# Mutations in a minibinder designed against a PHP domain-containing protein

The target was a PHP domain-containing protein from Hyphomicrobiales.

Target sequence: MSDPAYAELALTTNFSFLRGASHPQEYVVQGAAYGLAAIGVADRNTVAGVVRAHAAARALEAEGVAIRVLPGVRLVTEDGFEAVTYPVDRQAWGRLCRLLTRGNRRSRKGDCRFSFAEMLEAAEGQMFIAIPPGRRPRPPDGFLGRLEALAAAAPGRTWLGAS

Starting binder sequence: MSYEEIFEKARKRALEVMKEKGIKGFISILPPVDSSNKKPVLTIIYDENDRPVMLLAQEINGKVIKTYEDNIYEQIFKLLQ

Here is the predicted structure of the unmutated complex.
Amino acid sequence: MSDPAYAELALTTNFSFLRGASHPQEYVVQGAAYGLAAIGVADRNTVAGVVRAHAAARALEAEGVAIRVLPGVRLVTEDGFEAVTYPVDRQAWGRLCRLLTRGNRRSRKGDCRFSFAEMLEAAEGQMFIAIPPGRRPRPPDGFLGRLEALAAAAPGRTWLGAS
Amino acid sequence: MSYEEIFEKARKRALEVMKEKGIKGFISILPPVDSSNKKPVLTIIYDENDRPVMLLAQEINGKVIKTYEDNIYEQIFKLLQ
């Protein structure tokens, strides 16, 4: 079974990615209960949860509780490169949606498949947090090569996340 | 400087800050990946309840440039852009 969809209680960092998944609404409610002003929603290879998270945030706003949902995606390429992305504008959001739509059309299981090269084609306007295998501070050589290519495609907008 | 060296220097300084402030928890370190190194290393300090309680902006040598203790999630998102 692929990773379940999840919402991050904070910025989607290394330590928060592994909390148990449920509905995106639950993460928004939990973030609000912790007093967070904002929460990122970055589900694996899908944007389906962002709409639900926004709806949950709007419902909480009607109850006098403010929390902002920052839309994102945890991109996992066919060869296993992982990066959390947050688009900076509507056009970048559109590029992510088109990437994922193309990846979904290749799979009948709802398993979204796209290459690292295709991810780079969508890189304009994305903030990337690249996640090394095991989240270790010494990335392996194969990861480093892809990291450099990502940084070249998203200059000034690529970060390495580890602990 | 390698990413391992950058992580170690940032981590060392962040652990000193945690000891000084009496913070128990963990850290997450995000160096920028670009050739200019114009953007700081971002270090997020979490408490025992997995809540971010401090954000450090650090030079690649570990020197703390700025410390944030409020609105940490919004500051992270602003600084990542």
């Amino acid at each position: 079974m692929s990773d379940p969809a999840y919402a991050e209680l904070a910025l989607t960092t290394n330590f928060s990615f592994l909390r148990g998944a449920s509905h995106p609404q639950e993460y928004v409610v939990q973030g609000a209960a912790y007093g967070l002003a904002a929460i990122g929603v970055a589900d694996r290879n899908t944007v389906a949860g962002v709409v639900r998270a926004h709806a949950a945030a709007r419902a909480l706003e009607a109850e006098g509780v403010a929390i902002r949902v920052l839309p994102g995606v945890r991109l996992v390429t066919e060869d296993g490169f992982e990066a959390v992305t947050y688009p900076v504008d509507r056009q970048a959001w559109g590029r992510l949606c088109r990437l994922l739509t193309r990846g979904n059309r290749r799979s009948r299981k709802g398993d979204c498949r796209f290459s690292f090269a295709e991810m780079l084609e969508a890189a304009e306007g994305q903030m990337f947090i690249a996640i090394p295998p095991g989240r270790r501070p010494r990335p392996p050589d194969g990861f480093l090569g892809r990291l450099e290519a990502l940084a070249a495609a998203a200059p000034g907008r690529t970060w390495l996340g580890a602990s | 400087m390698s990413y391992e060296e950058i992580f170690e220097k940032a981590r060392k300084r962040a652990l000193e800050v945690m000891k000084e402030k009496g913070i128990k928890g963990f850290i997450s370190i995000l160096p920028p990946v670009d050739s200019s190194n114009k953007k700081p290393v971002l270090t997020i300090i979490y408490d025992e309840n997995d809540r971010p309680v401090m954000l450090l902006a650090q030079e690649i040598n570990g020197k703390v440039i700025k410390t944030y203790e409020d609105n940490i999630y919004e500051q992270i998102f602003k600084l990542l852009q």

All structures and effects were computed by comparing predicted interfaces, and none was measured.

## 1. P40E

The first candidate replaced Pro40, a binder loop residue that grazed target Trp159. Predicted binding by the P40E variant trailed far behind that of the incumbent, the starting design. The variant could not be placed reliably on the target. Proline may have stiffened the loop, but its slight contact did not explain the loss.

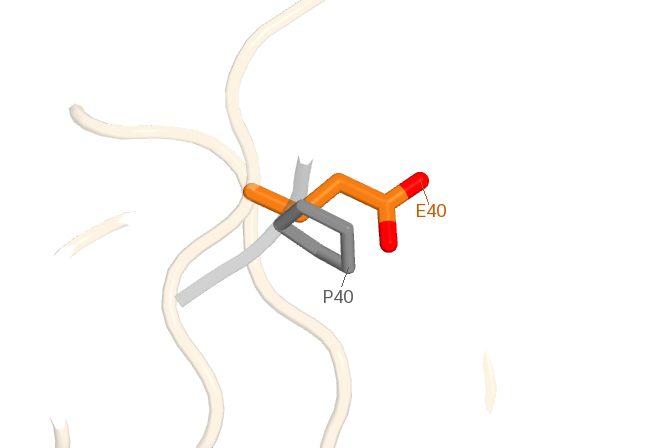
P40E laid onto the incumbent's pose, with no target residue near enough to draw; close-ups show the old side chain in gray, the new in orange and target residues in blue. Only one of the repeated predictions is pictured each time, with dashes for its possible hydrogen bonds; only those that persist from model to model count as bonds in the text.

## 2. F77Y

Phe77, in the binder's second helix, lay against target Leu11, Leu70, Tyr86 and Met127. In this binder, F77Y was predicted to reduce binding sharply. No dependable complex emerged. The added hydroxyl may have been hard to accommodate in this largely nonpolar patch.

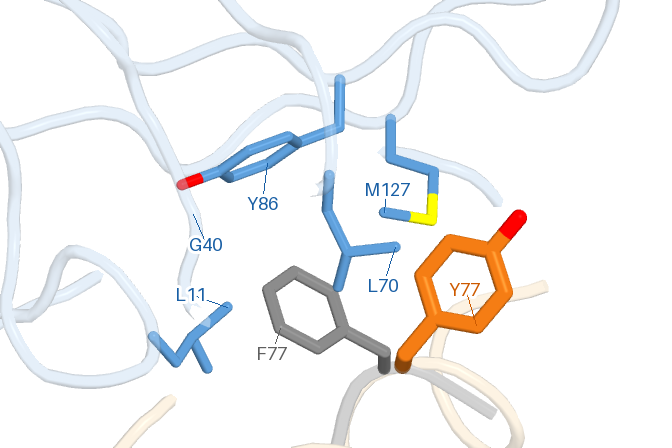
F77Y laid onto the incumbent's pose, with target Leu11, Leu70, Tyr86 and Met127.

## 3. R51N

Binder loop residue Arg51 rested on target Tyr34. Modelled binding of the target deteriorated greatly after R51N. The binder's position became uncertain. Asparagine is shorter and uncharged, but the one contact at stake offered little explanation for so large an effect.

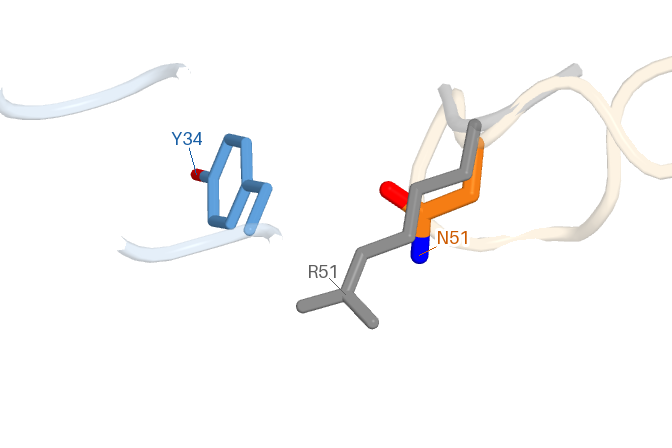
R51N laid onto the incumbent's pose, with target Tyr34.

## 4. V53I

Val53, in the binder's third strand, had no consistent contact with the target. Predicted binding by the V53I variant trailed that of the incumbent. Its pose was unreliable, and the contacts did not show why one extra methyl group should matter.

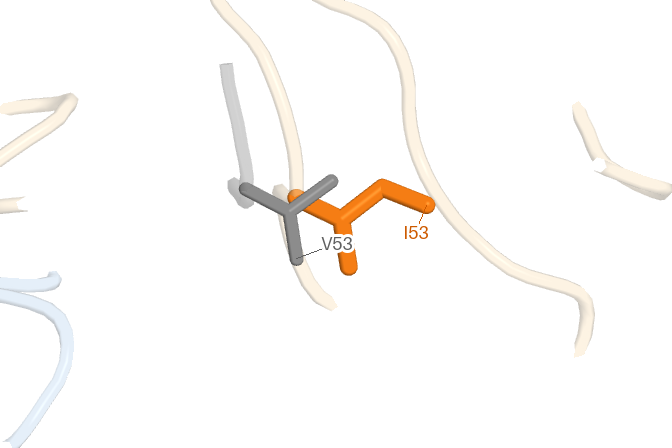
V53I, with no target residue near enough to draw.

## 5. Y73F

Tyr73, in the binder's second helix, leaned on target Leu36. In this binder, Y73F was expected to reduce binding substantially. No credible arrangement of the two chains resulted. The mutation removed only a hydroxyl, which had no identified hydrogen bond to the target, so the cause remained unclear.

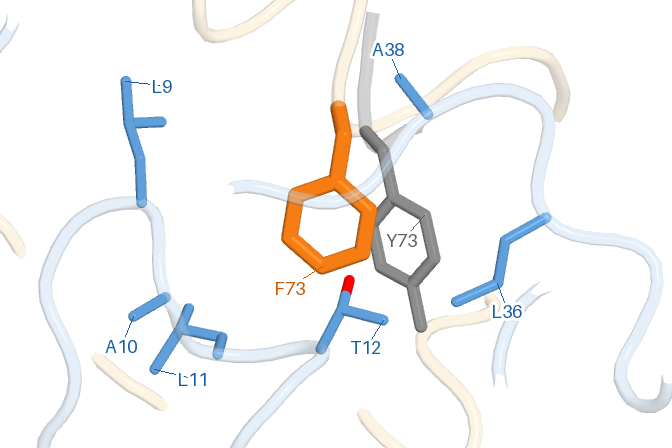
Y73F with target Leu9, Leu11, Leu36 and Ala38.

## 6. K39G

Binder loop residue Lys39 hydrogen-bonded to the backbone of target Gly156 and lay along Trp159. Computed binding deteriorated markedly after K39G. The complex was no longer well defined. Glycine has no side chain to cover the tryptophan, and it may also have loosened the loop.

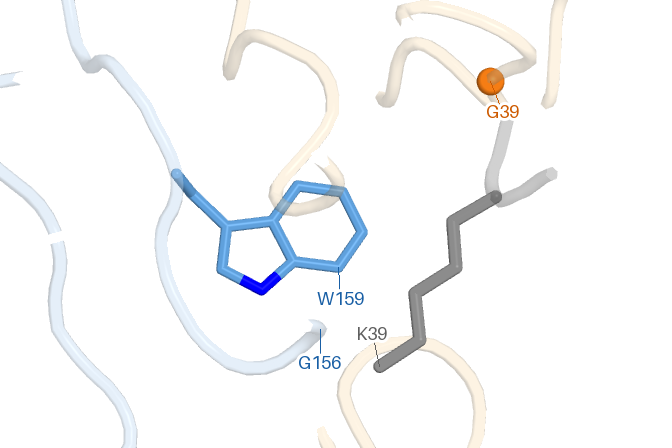
K39G laid onto the incumbent's pose, with target Gly156 and Trp159.

## 7. Q81F

Gln81, the binder's last residue, touched target Val88 and Met127. Predicted binding by the Q81F variant fell far short of the incumbent's. The variant had no trustworthy pose. Although both neighbours were nonpolar, a hydrophobic ring may have been a poor match for a chain end probably open to solvent.

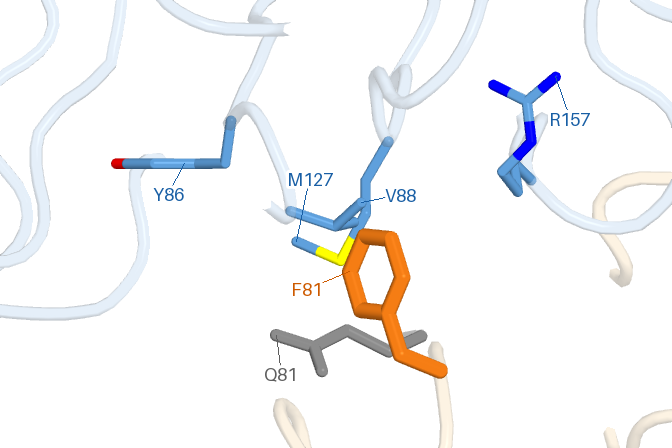
Q81F laid onto the incumbent's pose, with target Tyr86, Val88, Met127 and Arg157.

## 8. S28H and V33Y

Ser28, in the binder's first strand, brushed target Thr13, Asn14 and Ala162. Val33, in the following loop, nestled among target Leu147, Ala151, Thr158, Trp159 and Leu160 and formed a backbone hydrogen bond with Thr158. In this binder, S28H and V33Y together were predicted to reduce binding severely. The pair left the pose unresolved. Tyrosine may have overfilled the valine's site, but neither mutation was tested alone.

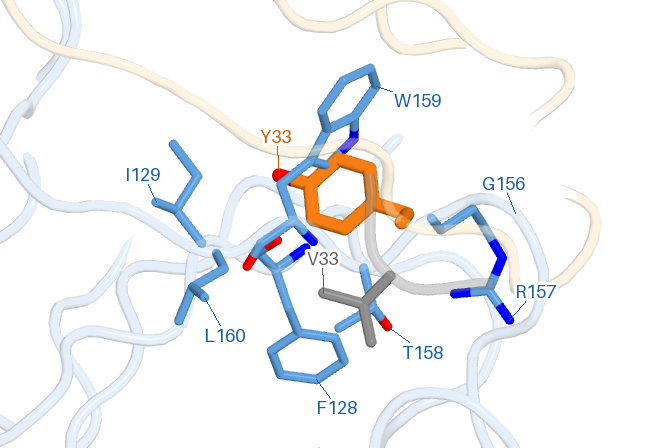
V33Y laid onto the incumbent's pose, with target Ile129, Thr158, Trp159 and Leu160.

## 9. E4H

Glu4, in the binder's first helix, formed a salt bridge with target Arg138. Modelled binding deteriorated steeply after E4H. The binder could not be positioned with confidence. Histidine lacks the negative charge that complements arginine, which may have contributed.

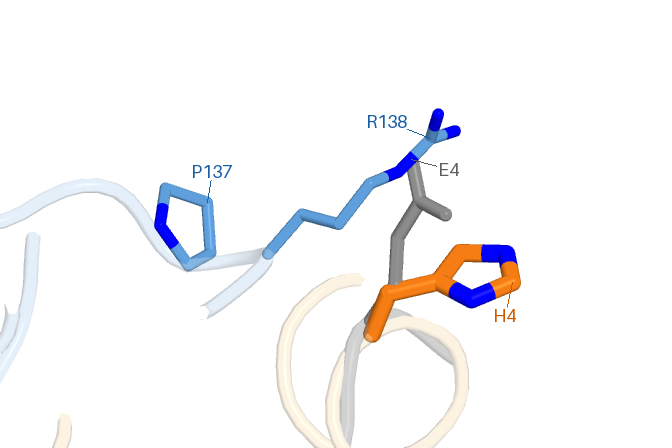
E4H laid onto the incumbent's pose, with target Pro137 and Arg138.

## 10. Q81M

This candidate placed methionine at binder Gln81, which touched target Val88 and Met127. Predicted binding by the Q81M variant lagged far behind that of the incumbent. Again the pose was uncertain. Both a rigid and a flexible hydrophobic replacement had now fared poorly, suggesting a preference for polarity here. However, such varied mutations had unsettled the starting design that its interface may simply have been marginal.

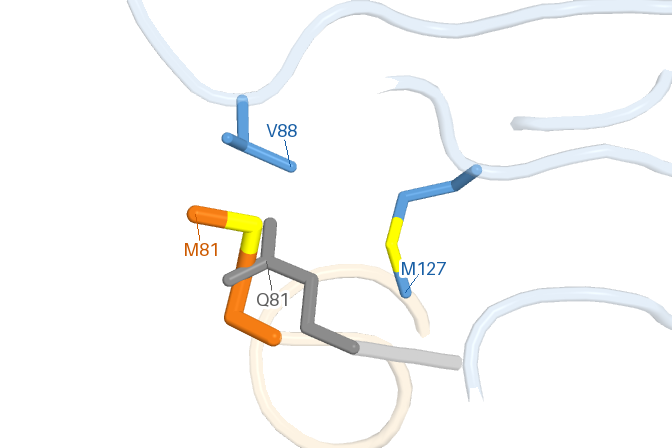
Q81M with target Val88 and Met127.

## 11. F26K

Binder loop residue Phe26 made no sustained contact with the target. In this binder, F26K was predicted to boost binding, and the candidate became the incumbent. Lys26 also lacked a sustained contact at this stage, so direct interactions did not explain the gain. Lysine may have suited an exposed position better, or been attracted to nearby target Glu8.

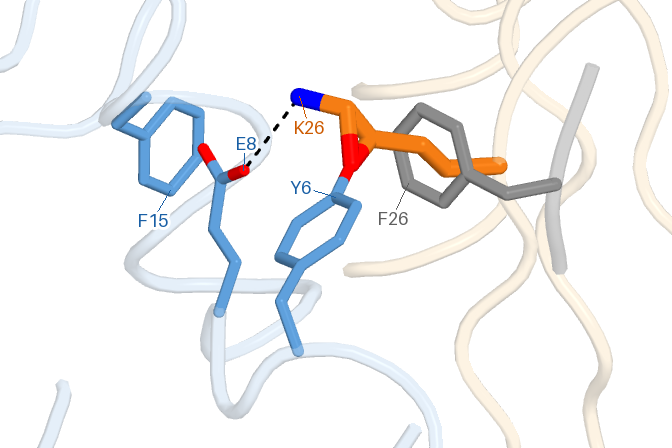
F26K with target Tyr6, Glu8 and Phe15.

## 12. F7L and F77S

Phe7, in the binder's first helix, lay against target Pro137, Leu160 and Ala162, while binder Phe77 covered target Leu70, Tyr86 and Met127. Computed binding deteriorated greatly after F7L and F77S. No reliable complex was obtained. Both mutations shrank hydrophobic side chains and probably left nonpolar target surface uncovered, although their shares of the loss could not be separated.

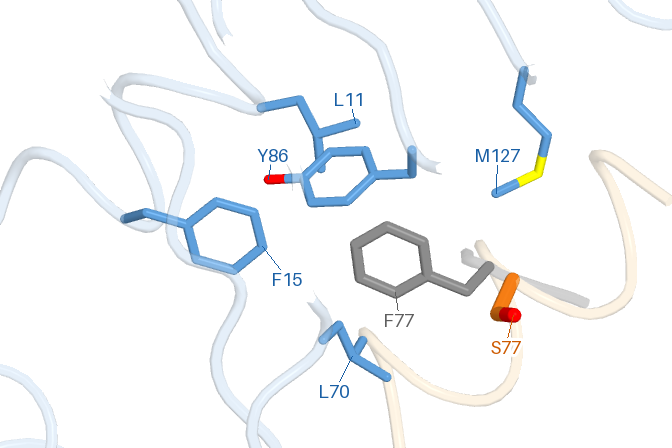
F77S laid onto the incumbent's pose, with target Leu11, Phe15, Leu70, Tyr86 and Met127.

## 13. R51N

R51N was applied again, now to the binder carrying F26K, in which Arg51 still rested on target Tyr34. Predicted binding by this variant resembled that of the incumbent, which was retained. Asn51 kept the Tyr34 contact, while the salt bridge from binder Glu4 to target Arg138 disappeared. Neither the arginine nor that bridge therefore seemed essential in this background. The earlier loss with R51N may have reflected a fragile starting design.

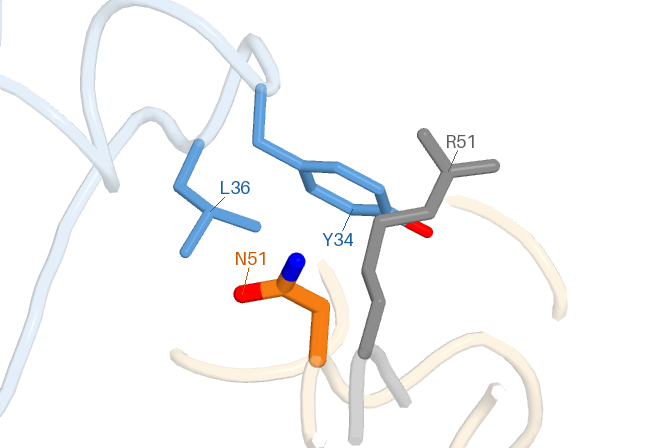
R51N with target Tyr34 and Leu36.

## 14. L15R and S28N

Leu15, in the binder's first helix, had no regular target contact, and Ser28, in its first strand, just reached target Ala162. In this binder, L15R and S28N together were expected to boost binding, and both entered the incumbent. Arg15 gained no regular contact, whereas Asn28 lightly touched target Ser16, Ala162 and Ser163. A longer polar side chain may have suited those serines, but the contacts were faint and the gain could not be assigned to either mutation.

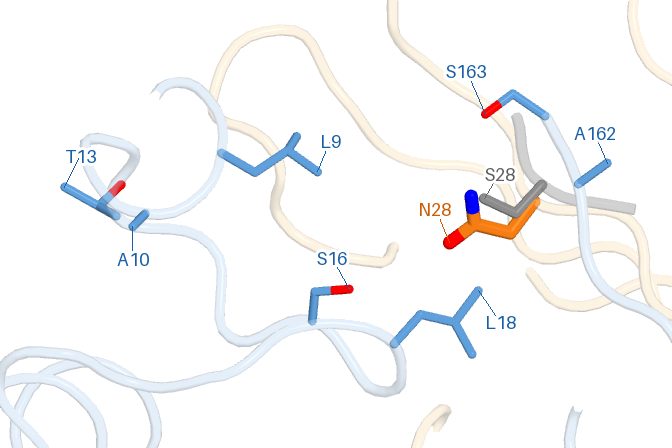
S28N with target Thr13, Ser16, Ala162 and Ser163.

## 15. P31V

Pro31, in the binder's first strand, lay against target Leu160 and shared a backbone hydrogen bond with it. Modelled binding improved after P31V, and the mutation was carried forward. Val31 kept the hydrogen bond but not the packing, and binder Phe7 gained a contact with target Gly161. Valine favors strand geometry and has the backbone NH that proline lacks, so it may have steadied the pairing with the target strand.

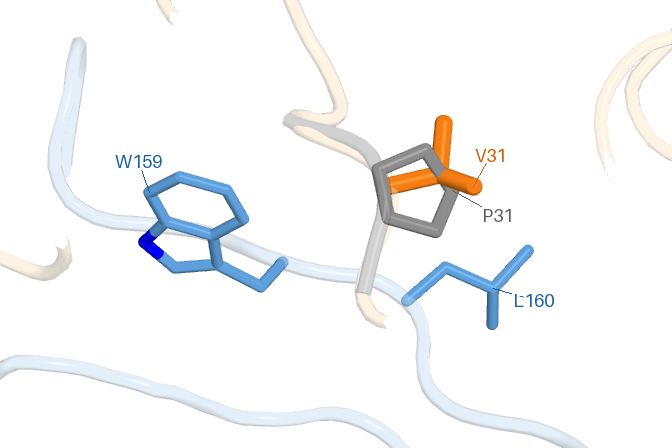
P31V with target Trp159 and Leu160.

## 16. D50H

In the incumbent, binder loop residue Asp50 sat close to target Glu8, another negative charge. Predicted binding by the D50H variant resembled that of the incumbent, and the mutation was not kept. His50 removed the like-charge pairing, and it lay against and hydrogen-bonded to target Arg19. These apparently favorable changes brought no clear gain, suggesting that this loop position contributed little.

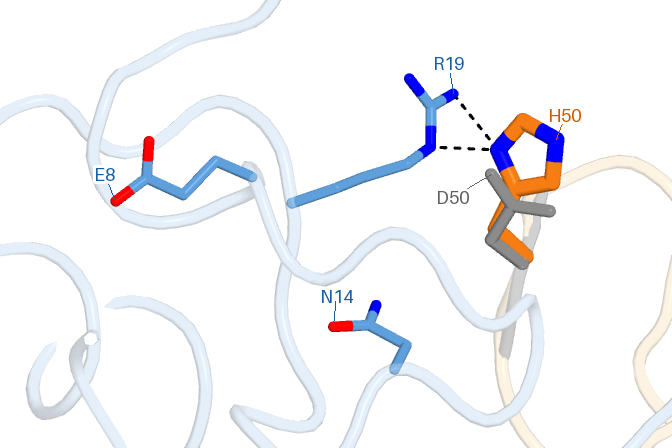
D50H with target Glu8, Asn14 and Arg19.

## 17. Y73E

Binder Tyr73 still leaned on target Leu36. In this binder, Y73E was predicted to leave binding essentially unaltered, so the incumbent stood. Glu73 touched both Leu36 and target Thr13, indicating that an aromatic ring was not required. Tyrosine and glutamate share a polar tip that phenylalanine lacks, but Y73F had been tested in the starting design, which limited the comparison.

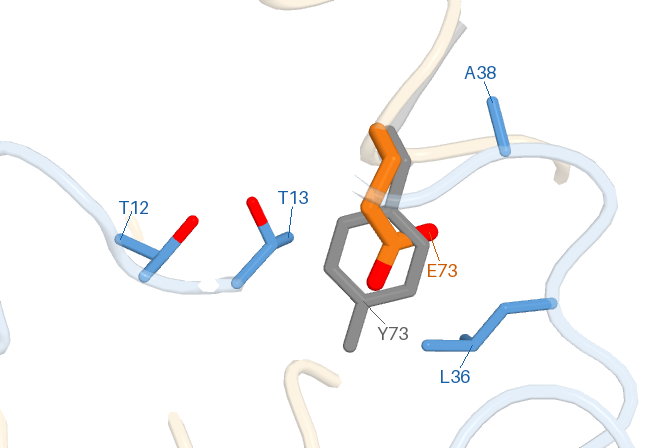
Y73E with target Thr12, Thr13, Leu36 and Ala38.

## 18. F77M

Binder Phe77 covered target Leu70, Tyr86 and Met127. Computed binding remained comparable after F77M, and the incumbent was unchanged. Met77 reached the same three residues. Considered with F77Y and the double mutant containing F77S, this suggested that the patch preferred a sizeable nonpolar side chain, whether aromatic or not.

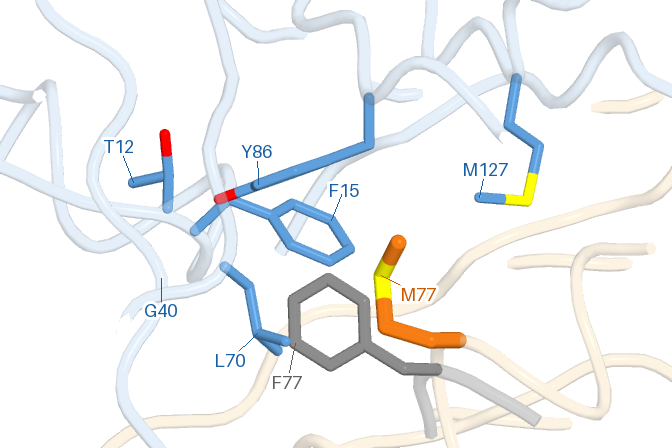
F77M with target Phe15, Leu70, Tyr86 and Met127.

## Final design

The best design was candidate 15, which carried L15R, F26K, S28N and P31V. Its predicted binding far surpassed that of the starting design, and its interface was modelled with confidence. In this complex, binder Lys26 formed a salt bridge with target Glu8, a contact not seen consistently when the mutation was introduced.

Final binder sequence: MSYEEIFEKARKRAREVMKEKGIKGKINILVPVDSSNKKPVLTIIYDENDRPVMLLAQEINGKVIKTYEDNIYEQIFKLLQ

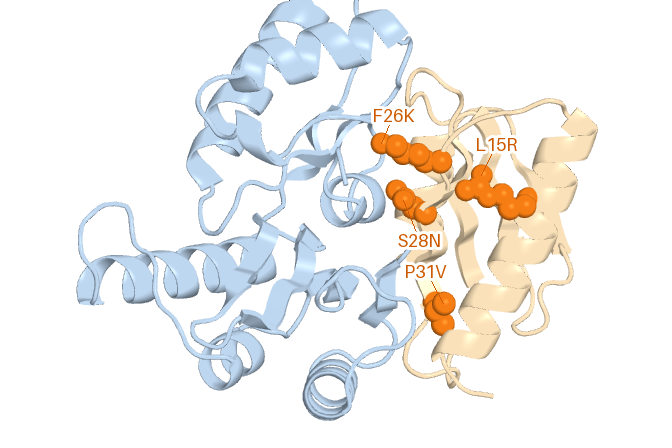
The final complex, with the target in pale blue, the binder in pale orange and side chains that differ from the start as orange spheres.

## What the predictions favored

The predictions favored a binder that paired with the target strand running from Thr158 to Ala162. Binder Ile29, Val31 and Val33 formed backbone hydrogen bonds with target Ala162, Leu160 and Thr158, respectively, and valine was preferred to proline at position 31.

Hydrophobic packing surrounded this pairing. Binder Tyr3, Phe7 and Val33 gathered around target Leu160, while binder Pro32, Lys39, Leu42 and Leu80 covered target Trp159. Binder position 77 suited phenylalanine or methionine against target Leu70, Tyr86 and Met127. Around this core, binder Glu4, Lys26 and Glu74 complemented target Arg138, Glu8 and Arg68, and binder positions 50, 51 and 73 accepted other polar residues in the improved designs.

The predictions disfavored tyrosine at binder position 77, glycine at 39, glutamate at 40, histidine at 4, isoleucine at 53, phenylalanine at 73, and phenylalanine or methionine at 81. Enlarging positions 28 and 33 together, or shrinking 7 and 77 together, was also unfavorable. All but the last of these warnings came from the apparently fragile starting design and, as R51N showed, might not hold in an improved binder.